# Fitting a nanobody to an HxlR family regulator

A proline sits in a loop between two strands of the target, an HxlR family transcriptional regulator from Bacteroidota, with the CDR2 of a nanobody (VHH) gathered around it. Every structure and outcome here is a computer prediction, untested by experiment.

Target sequence: MNKGEDFIEIQAVLDAFEIIGGKWKFPILYSLCKGKKRFKELEADLQGVSSRALSNALKDLEINGLVSRAAFPTVPVKVEYSLTEYGYELEPVIESIRTWGKQHRKRIFRQP

Starting nanobody: QVQLQESGGGLVQAGGSLRLSCAASGRTSSLFAMGWFRQAPGKEREFVTAILVSSGLTNYADSVKGRFTISRDNAKNTAYLQMNSLKPEDTAVYYCAGVDKNLFDGDVEYIYWGQGTQVTVSS

Computed backbone of the complex, before any changes:
């Protein structure tokens, strides 16, 4: 019986969701796959996100090494967000979620 | 939260050099950038140079490129402005300024300011 192995596999999934779960983290990662963005550009891409929610999600992604924050010492100091190399490793996962989500929407909205 | 104290200003002949210091105290771990602005009599305060605390990336106003150098001693939380080849038009009050990294929303303004130090360059 591989009960311990099944628990370890479920724990791995739970650990992943602790890092990338929530409403906004995958949409942020998807937007940044297209290139580096300023905060206001991310707000525009993610219609409906509050500045506080976006800031908190970006902070979490940066702490976990998925997003980097670059600054330039201009007036004011300019800040840009981009995916790290580790963040780009999630691209296949992001694409899979997007593909499944599109198929799920077709199923829901084709109901009589 | 962060206090900035300038030193090193004074009177110098044209072509001479001065080194300004800006010591940061208080919650200095929150500093994101340090820089220098200057204000001549009857003119608006203008940007001179800045340095990012973490990366050391610098930026200079065109009027001072090649003559001024900003540096930072991380252990002392002190920024330095080496001013070489000084000209009478460099005469101004020089202000140290700082940016707090606890602001995560987009571009970040300079919110910490010193009292200023006078630099006078005579002909």
């Amino acid at each position: 019986m591989n009960k311990g192995e099944d628990f370890i596999e479920i724990q791995a999934v739970l650990d992943a969701f602790e890092i990338i779960g929530g409403k906004w983290k995958f949409p942020i990662l998807y937007s940044l796959c297209k290139g580096k963005k300023r905060f206001k550009e991310l707000e525009a891409d993610l219609q409906g996100v509050s500045s506080r929610a976006l800031s908190n999600a970006l902070k979490d992604l940066e702490i976990n090494g998925l997003v980097s924050r670059a600054a330039f010492p201009t007036v004011p100091v300019k800040v840009e967000y981009s995916l790290t190399e580790y963040g780009y490793e999630l691209e296949p996962v992001i694409e899979s979620i997007r593909t499944w989500g599109k198929q799920h929407r077709k199923r829901i909205f084709r109901q009589p | 939260q962060v206090q900035l104290q300038e030193s090193g200003g004074g009177l110098v002949q044209a072509g001479g050099s001065l080194r300004l210091s800006c010591a940061a105290s208080g919650r200095t771990s929150s500093l994101f950038a340090m820089g220098w602005f200057r204000q001549a009599p009857g003119k608006e305060r203008e940007f001179v140079t800045a340095i990012l605390v973490s990366s050391g990336l610098t930026n200079y106003a065109d009027s001072v490129k090649g003559r001024f150098t900003i540096s930072r001693d991380n252990a002392k939380n002190t920024a330095y402005l080496q001013m070489n080849s000084l000209k009478p038009e460099d005469t101004a009050v020089y202000y140290c300024a700082g940016v707090d990294k606890n602001l995560f929303d987009g571009d970040v303004e300079y919110i910490y300011w010193g009292q200023g130090t006078q630099v006078t360059v005579s002909s």

Numbering runs sequentially along each chain, without an antibody scheme. The proline is the target's Pro73, and its loop continues to Val77. The nanobody's framework residues Phe37 and Phe47 rest on target Val75, while CDR3 reaches target Arg38 and Arg69. Each candidate carries swaps in the nanobody and is compared with the baseline, the best design so far.

## Candidate 1

Will the target be bound less tightly with valine in place of Asn59, tyrosine in place of Leu103 and glutamate in place of Asp107?

Result: Yes, less tightly, the prediction says, so the baseline stands. No reliable pose emerges. In the baseline, Asn59 hydrogen-bonds to the backbone of target Pro73, Leu103's backbone bonds to target Arg69, and Asp107 forms a salt bridge with target Arg38. Valine has no side-chain hydrogen-bonding group, which may contribute.

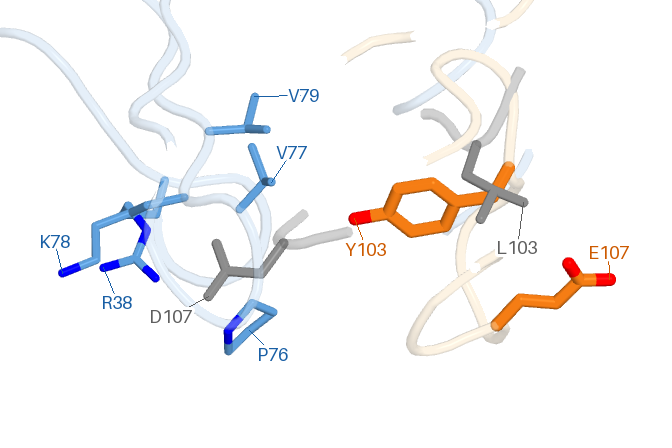
Glu107 and Tyr103, overlaid on the baseline pose, with target Arg38 and Pro76 to Val79 (old side chains gray, new ones orange, target blue). Here and below, any dashes link polar atoms that lie close in one sampled model; the text counts only contacts that most of the models share.

## Candidate 2

Can you tell whether valine in place of Phe32, methionine in place of Leu52 and isoleucine in place of Asp107 affect binding?

Result: They seem to: predicted binding weakens, and the swaps are dropped. The complex is too uncertain to read. Phe32 in CDR1 normally lies against target Ala71 and Val77, and Leu52 in CDR2 against target Ala71 to Pro73. Isoleucine cannot supply Asp107's charge, one possible cost.

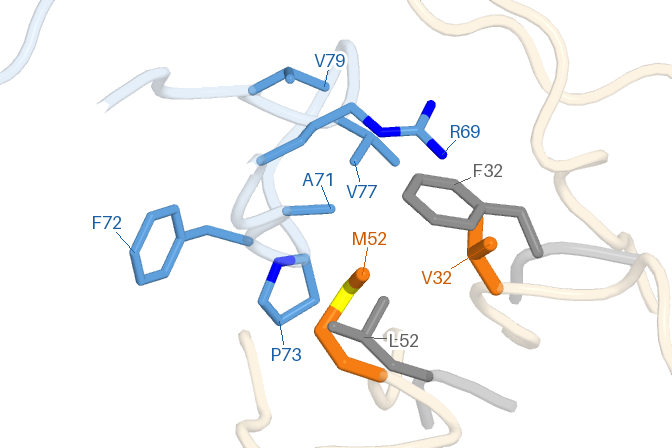
Met52 and Val32 with target Ala71, Phe72, Pro73 and Val77.

## Candidate 3

Does asparagine in place of Phe104 impair binding?

Result: No, it improves predicted binding, and this becomes the baseline. The CDR3 phenylalanine leans on target Lys59 and Arg69, whereas asparagine makes no lasting contact. Its neighbor Asp105, however, now meets target Phe39 and hydrogen-bonds to target Ser55 and, through its backbone, to target Tyr81. Removing the ring apparently lets CDR3 settle more closely.

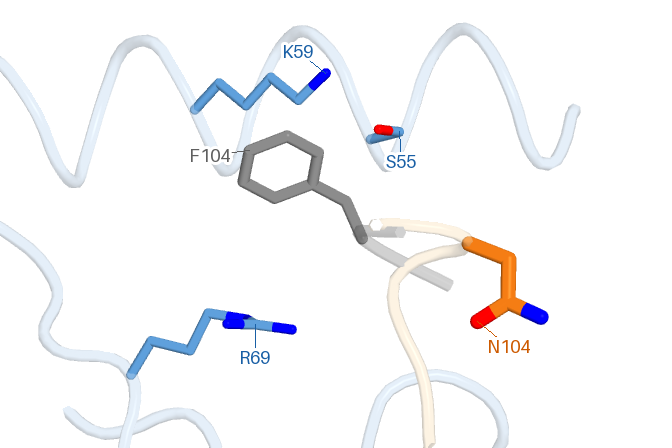
Asn104 with target Ser55, Lys59 and Arg69.

## Candidate 4

Will the target be held less tightly with phenylalanine in place of Thr58 and tyrosine in place of both Asp105 and Asp107?

Result: Yes, far less tightly in the model, and the baseline stays. No convincing pose is found. Thr58 only grazes target Pro73, but the aspartates bond to target Ser55 and Arg38. Large uncharged rings probably suit those polar spots poorly.

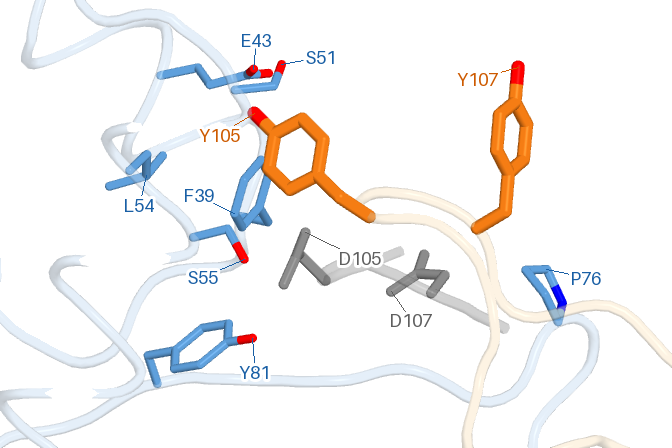
Tyr105 and Tyr107, overlaid on the baseline pose, with target Phe39, Ser55, Pro76 and Tyr81.

## Candidate 5

Do serine in place of Thr58, glycine in place of Asn104 and leucine in place of Val108 make a difference?

Result: They seem to: computed binding improves, and all three carry forward. Leu108 keeps valine's backbone hydrogen bond with target Val77 and also reaches target Val79, a plausible hydrophobic gain, though not separately tested. Gly104 brushes target Arg69, Ser58 remains marginal, and Leu52 loses touch with target Phe72.

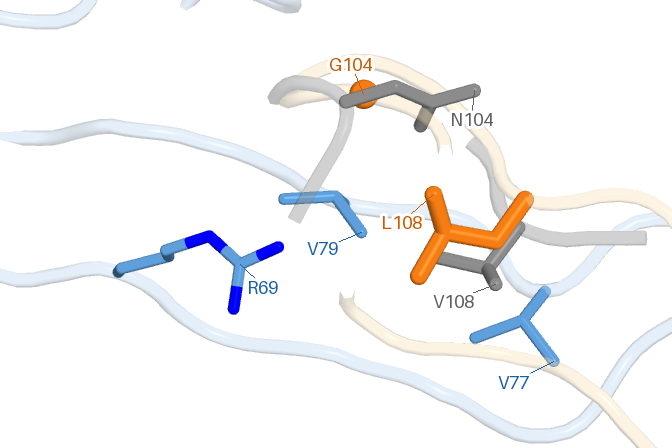
Leu108 and Gly104 with target Arg69, Val77 and Val79.

## Candidate 6

Do tyrosine in place of Phe32, methionine in place of Leu57 and glutamine in place of Asp105 impair binding?

Result: Yes, binding is predicted to suffer, so they are discarded. Tyr32 keeps its predecessor's contacts, and Met57 still covers target Phe72 and Pro73. Gln105 gives up the hydrogen bond to target Ser55 while adding one to target Tyr81 and touching target Lys59. Gly104's backbone bonds to target Arg69. Despite these gains, the short, charged aspartate may fit better.

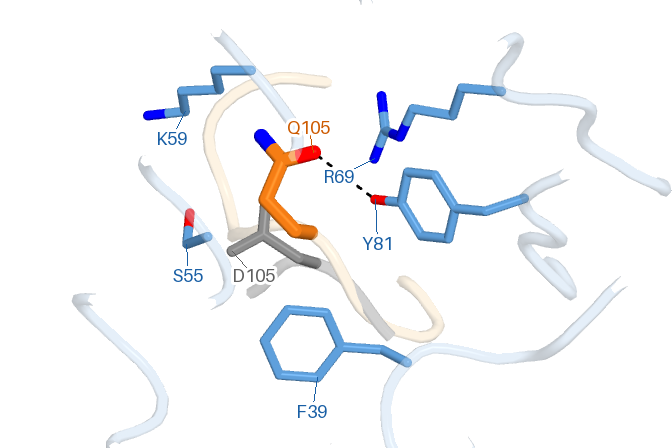
Gln105 with target Phe39, Ser55, Lys59 and Tyr81.

## Candidate 7

Will binding be looser with proline in place of Leu57, glutamine in place of Asn59 and arginine in place of Leu108?

Result: Yes, it is expected to be much looser, and the baseline holds. The model cannot place the nanobody reliably. Proline may distort CDR2 where Leu57 and Asn59 hold target Pro73, and arginine would bring a charge to Leu108's nonpolar contact with target Val79.

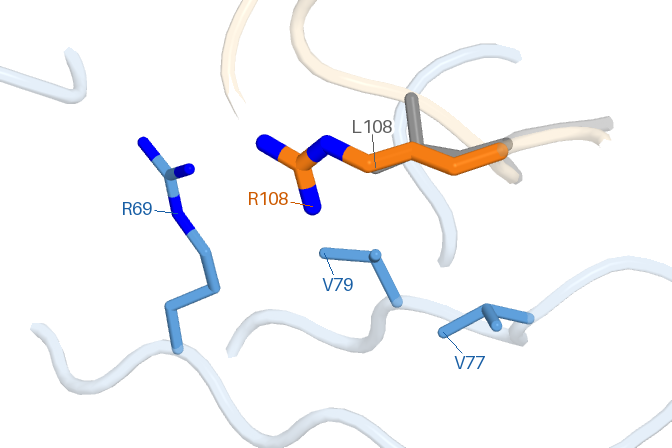
Arg108 with target Arg69, Val77 and Val79.

## Candidate 8

Can you tell whether tryptophan in place of Ile51, valine in place of Leu52 and histidine in place of Leu57 alter binding?

Result: They appear to: modelled binding weakens, and none is kept. Position 51 stays peripheral and Val52 picks up target Phe72, but His57 leaves that ring and only skims target Pro73. Phe32 loses target Val77, and Asp107 its bond to target Val79. New backbone bonds from Lys101 and Gly104 to target Arg69 apparently cannot compensate.

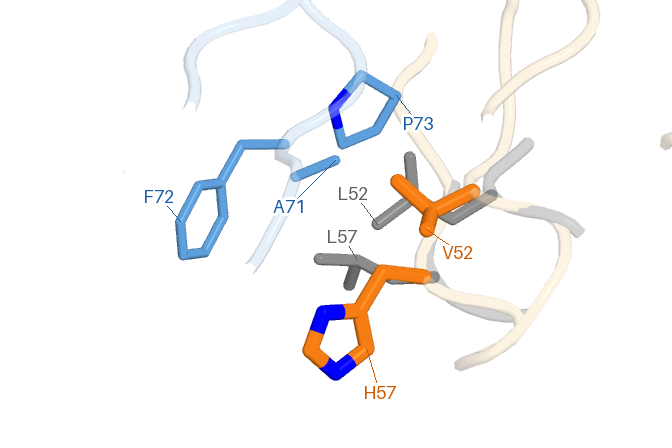
Val52 and His57 with target Ala71, Phe72 and Pro73, the old binder overlaid on the new pose.

## Candidate 9

Is binding impaired by valine in place of Phe32, glycine in place of Leu108 and phenylalanine in place of Glu109?

Result: Yes, severely, according to the prediction, so the baseline remains. There is no trustworthy pose. The old residues touch target Ala71 and Val77, Val79, and Pro76, respectively. Shrinking both Phe32 and Leu108 plausibly strips away too much hydrophobic surface.

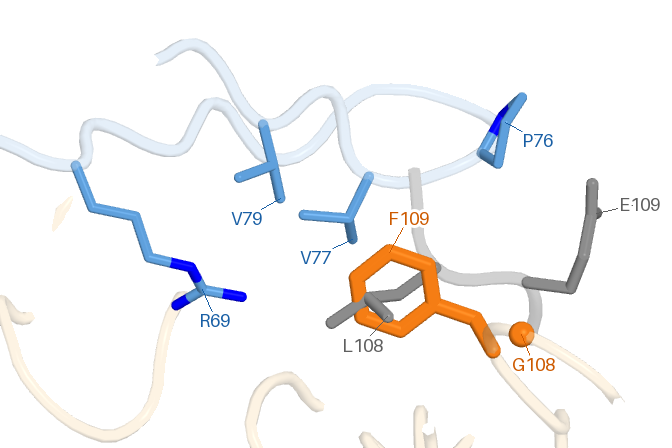
Phe109 and Gly108, overlaid on the baseline pose, with target Pro76, Val77 and Val79.

## Candidate 10

Will the target be bound less tightly with just glutamate in place of Asp107?

Result: Yes, predicted binding is weaker, and aspartate stays. Glutamate preserves the salt bridge with target Arg38 and the contact with target Pro76, but loses the hydrogen bond to target Val79's backbone. An extra methylene seems to put the carboxylate out of position for that bond.

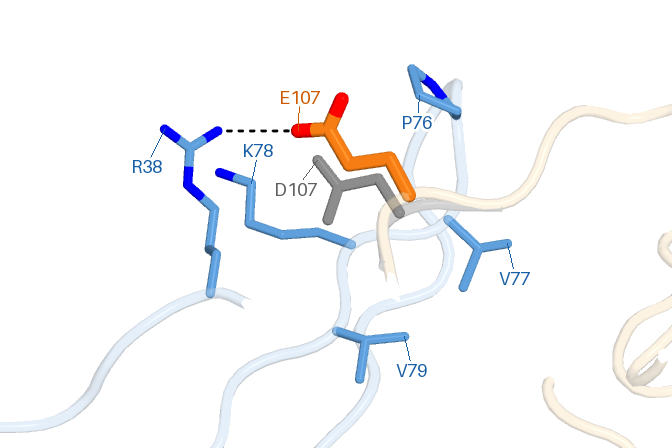
Glu107 with target Arg38, Pro76 and Val79.

## Candidate 11

Do aspartate in place of Phe32, valine in place of Gly106 and phenylalanine in place of Leu108 affect binding?

Result: They seem to: computed binding weakens sharply, and the baseline is unchanged. No dependable pose appears. Aspartate would put a charge beside target Ala71 and Val77. Gly106 just skirts target Phe39 and Val79, where branched valine might be awkward, as might a ring at 108.

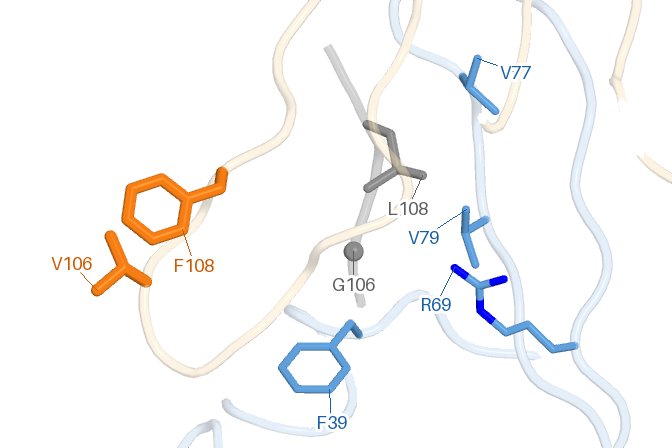
Phe108 and Val106, overlaid on the baseline pose, with target Phe39, Val77 and Val79.

## Candidate 12

Do valine in place of Ser58, isoleucine in place of Gly106 and aspartate in place of Leu108 impair binding?

Result: Yes, the predicted loss is large, and the swaps are set aside. The pose is again unresolved. Ser58 has little contact to lose, so suspicion falls on branching at 106 and on a charge replacing leucine against target Val79.

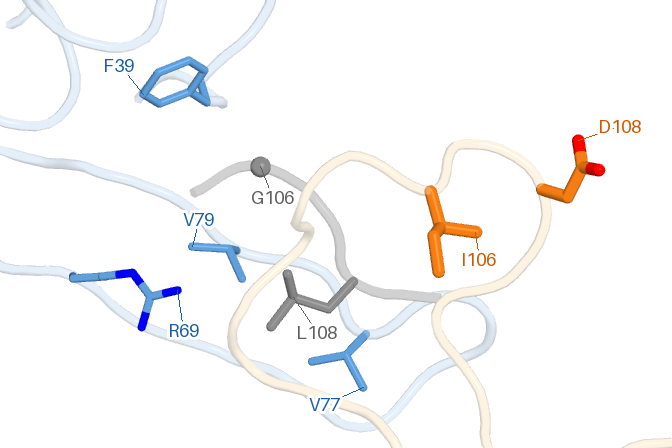
Asp108 and Ile106, overlaid on the baseline pose, with target Phe39, Val77 and Val79.

## Candidate 13

Will binding be less tight with tyrosine in place of Ser58, valine in place of Gly106 and glutamate in place of Asp107?

Result: Yes, far less tight by prediction, and the baseline stands. No clear pose is available to explain it. Glu107 alone retains a pose and the bridge to target Arg38, so the branched valine or bulky tyrosine probably adds to the damage.

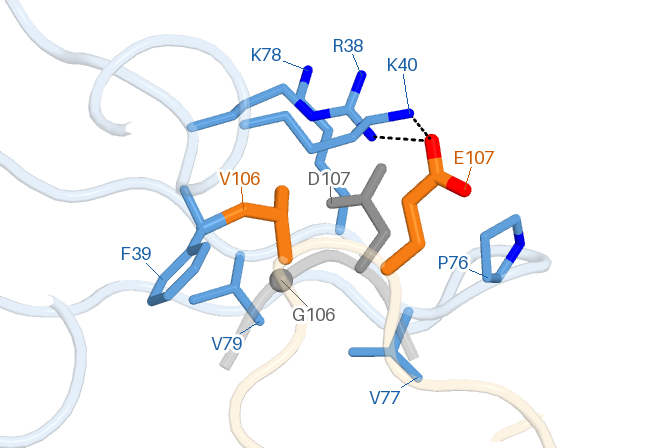
Glu107 and Val106 with target Arg38, Phe39, Pro76 and Val79.

## Candidate 14

Can you tell whether aspartate in place of Gly106 affects binding?

Result: It doesn't appear to: predicted binding is about the same, so glycine stays. Asp106 forms a salt bridge with target Arg38, rests against target Phe39 and Lys40, and bonds backbone to backbone with target Val79. Gly104 bonds to target Arg69. Asp107, however, loses its own bond to target Val79, which may cancel the gains.

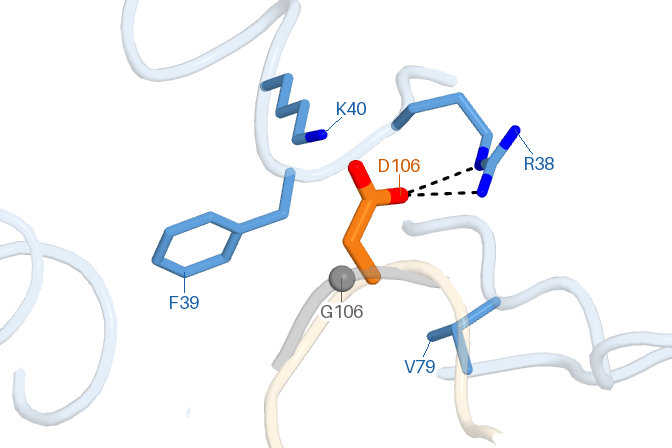
Asp106 with target Arg38, Phe39, Lys40 and Val79.

## Candidate 15

Do leucine in place of Phe32, aspartate in place of Gly106 and glutamate in place of Asp107 impair binding?

Result: No, they improve modelled binding, giving a new baseline. Both acids pair with target Arg38. Asp106 hydrogen-bonds to the backbones of target Phe39 and Val79, and Gly104 bonds to target Arg69. With Asp106 holding target Val79, glutamate's failure to do so may no longer matter. Leu32 keeps target Ala71 but loses Val77, and its share of the improvement is unknown.

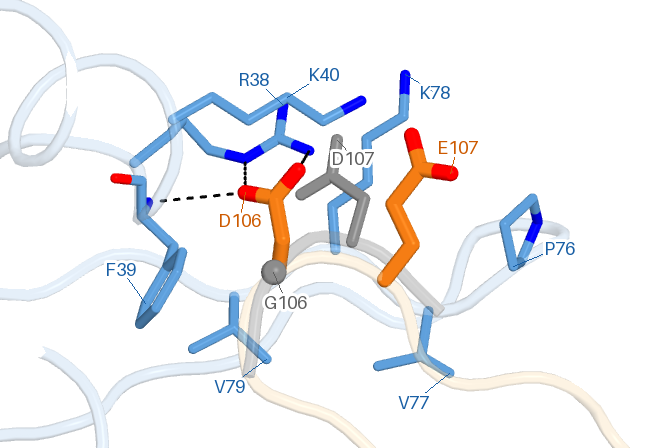
Glu107 and Asp106 with target Arg38, Phe39, Pro76 and Val79.

## Candidate 16

Will the target be bound less tightly with isoleucine in place of Leu52, aspartate in place of the nanobody's Ser55 and threonine in place of Ser58?

Result: No, more tightly, the model predicts, and all three are kept. Ile52 adds target Phe72 to its contacts with Ala71 and Pro73. Position 55 makes no stable contact before or after, and 58 still only grazes target Pro73. The added packing may help, but Val52 gains it too in a weaker candidate, so contacts alone leave the cause open.

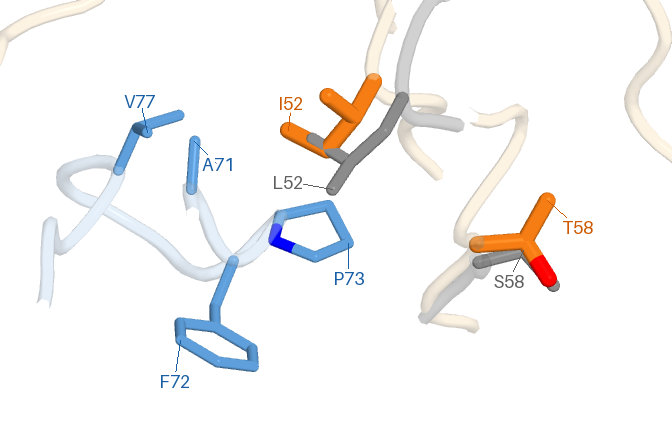
Ile52 and Thr58 with target Ala71, Phe72 and Pro73.

## What this target wants

Candidate 16 is the best overall, predicted to bind far better than the start, with a moderately confident interface.

Final nanobody: QVQLQESGGGLVQAGGSLRLSCAASGRTSSLLAMGWFRQAPGKEREFVTAIIVSDGLTNYADSVKGRFTISRDNAKNTAYLQMNSLKPEDTAVYYCAGVDKNLGDDELEYIYWGQGTQVTVSS

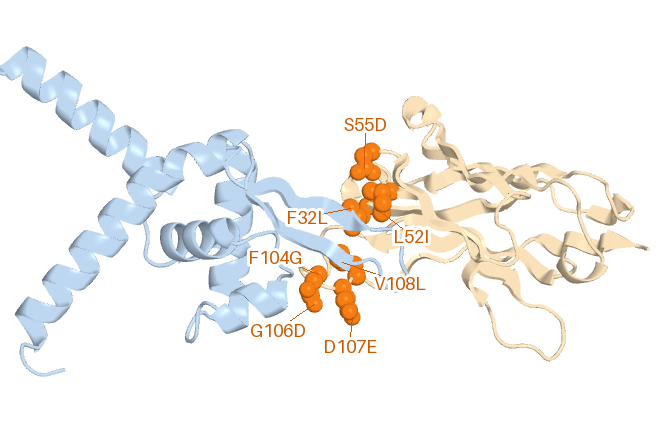
The final complex, target pale blue and nanobody pale orange, with side chains that differ from the start as orange spheres.

The predictions favor hydrophobic cover for the target's Ala71 to Val79 stretch, supplied by the nanobody's Leu32, Ile52, Leu57 and Leu108. The unvaried Phe37, Phe47, Val99 and Tyr110 add to it, while Asn59 bonds to target Pro73's backbone and Glu109 rests on target Pro76.

In CDR3 they favor glycine or asparagine over phenylalanine at 104, followed by acids: Asp105 for target Ser55, and Asp106 with Glu107 for target Arg38. Glutamate at 107 is disfavored on its own and succeeds only alongside Asp106 and Leu32.

They argue against removing the acids at 105 and 107, valine or isoleucine at 106, and charge, glycine or a ring at 108. Those warnings come from combined swaps, so the blame on any one is inferred.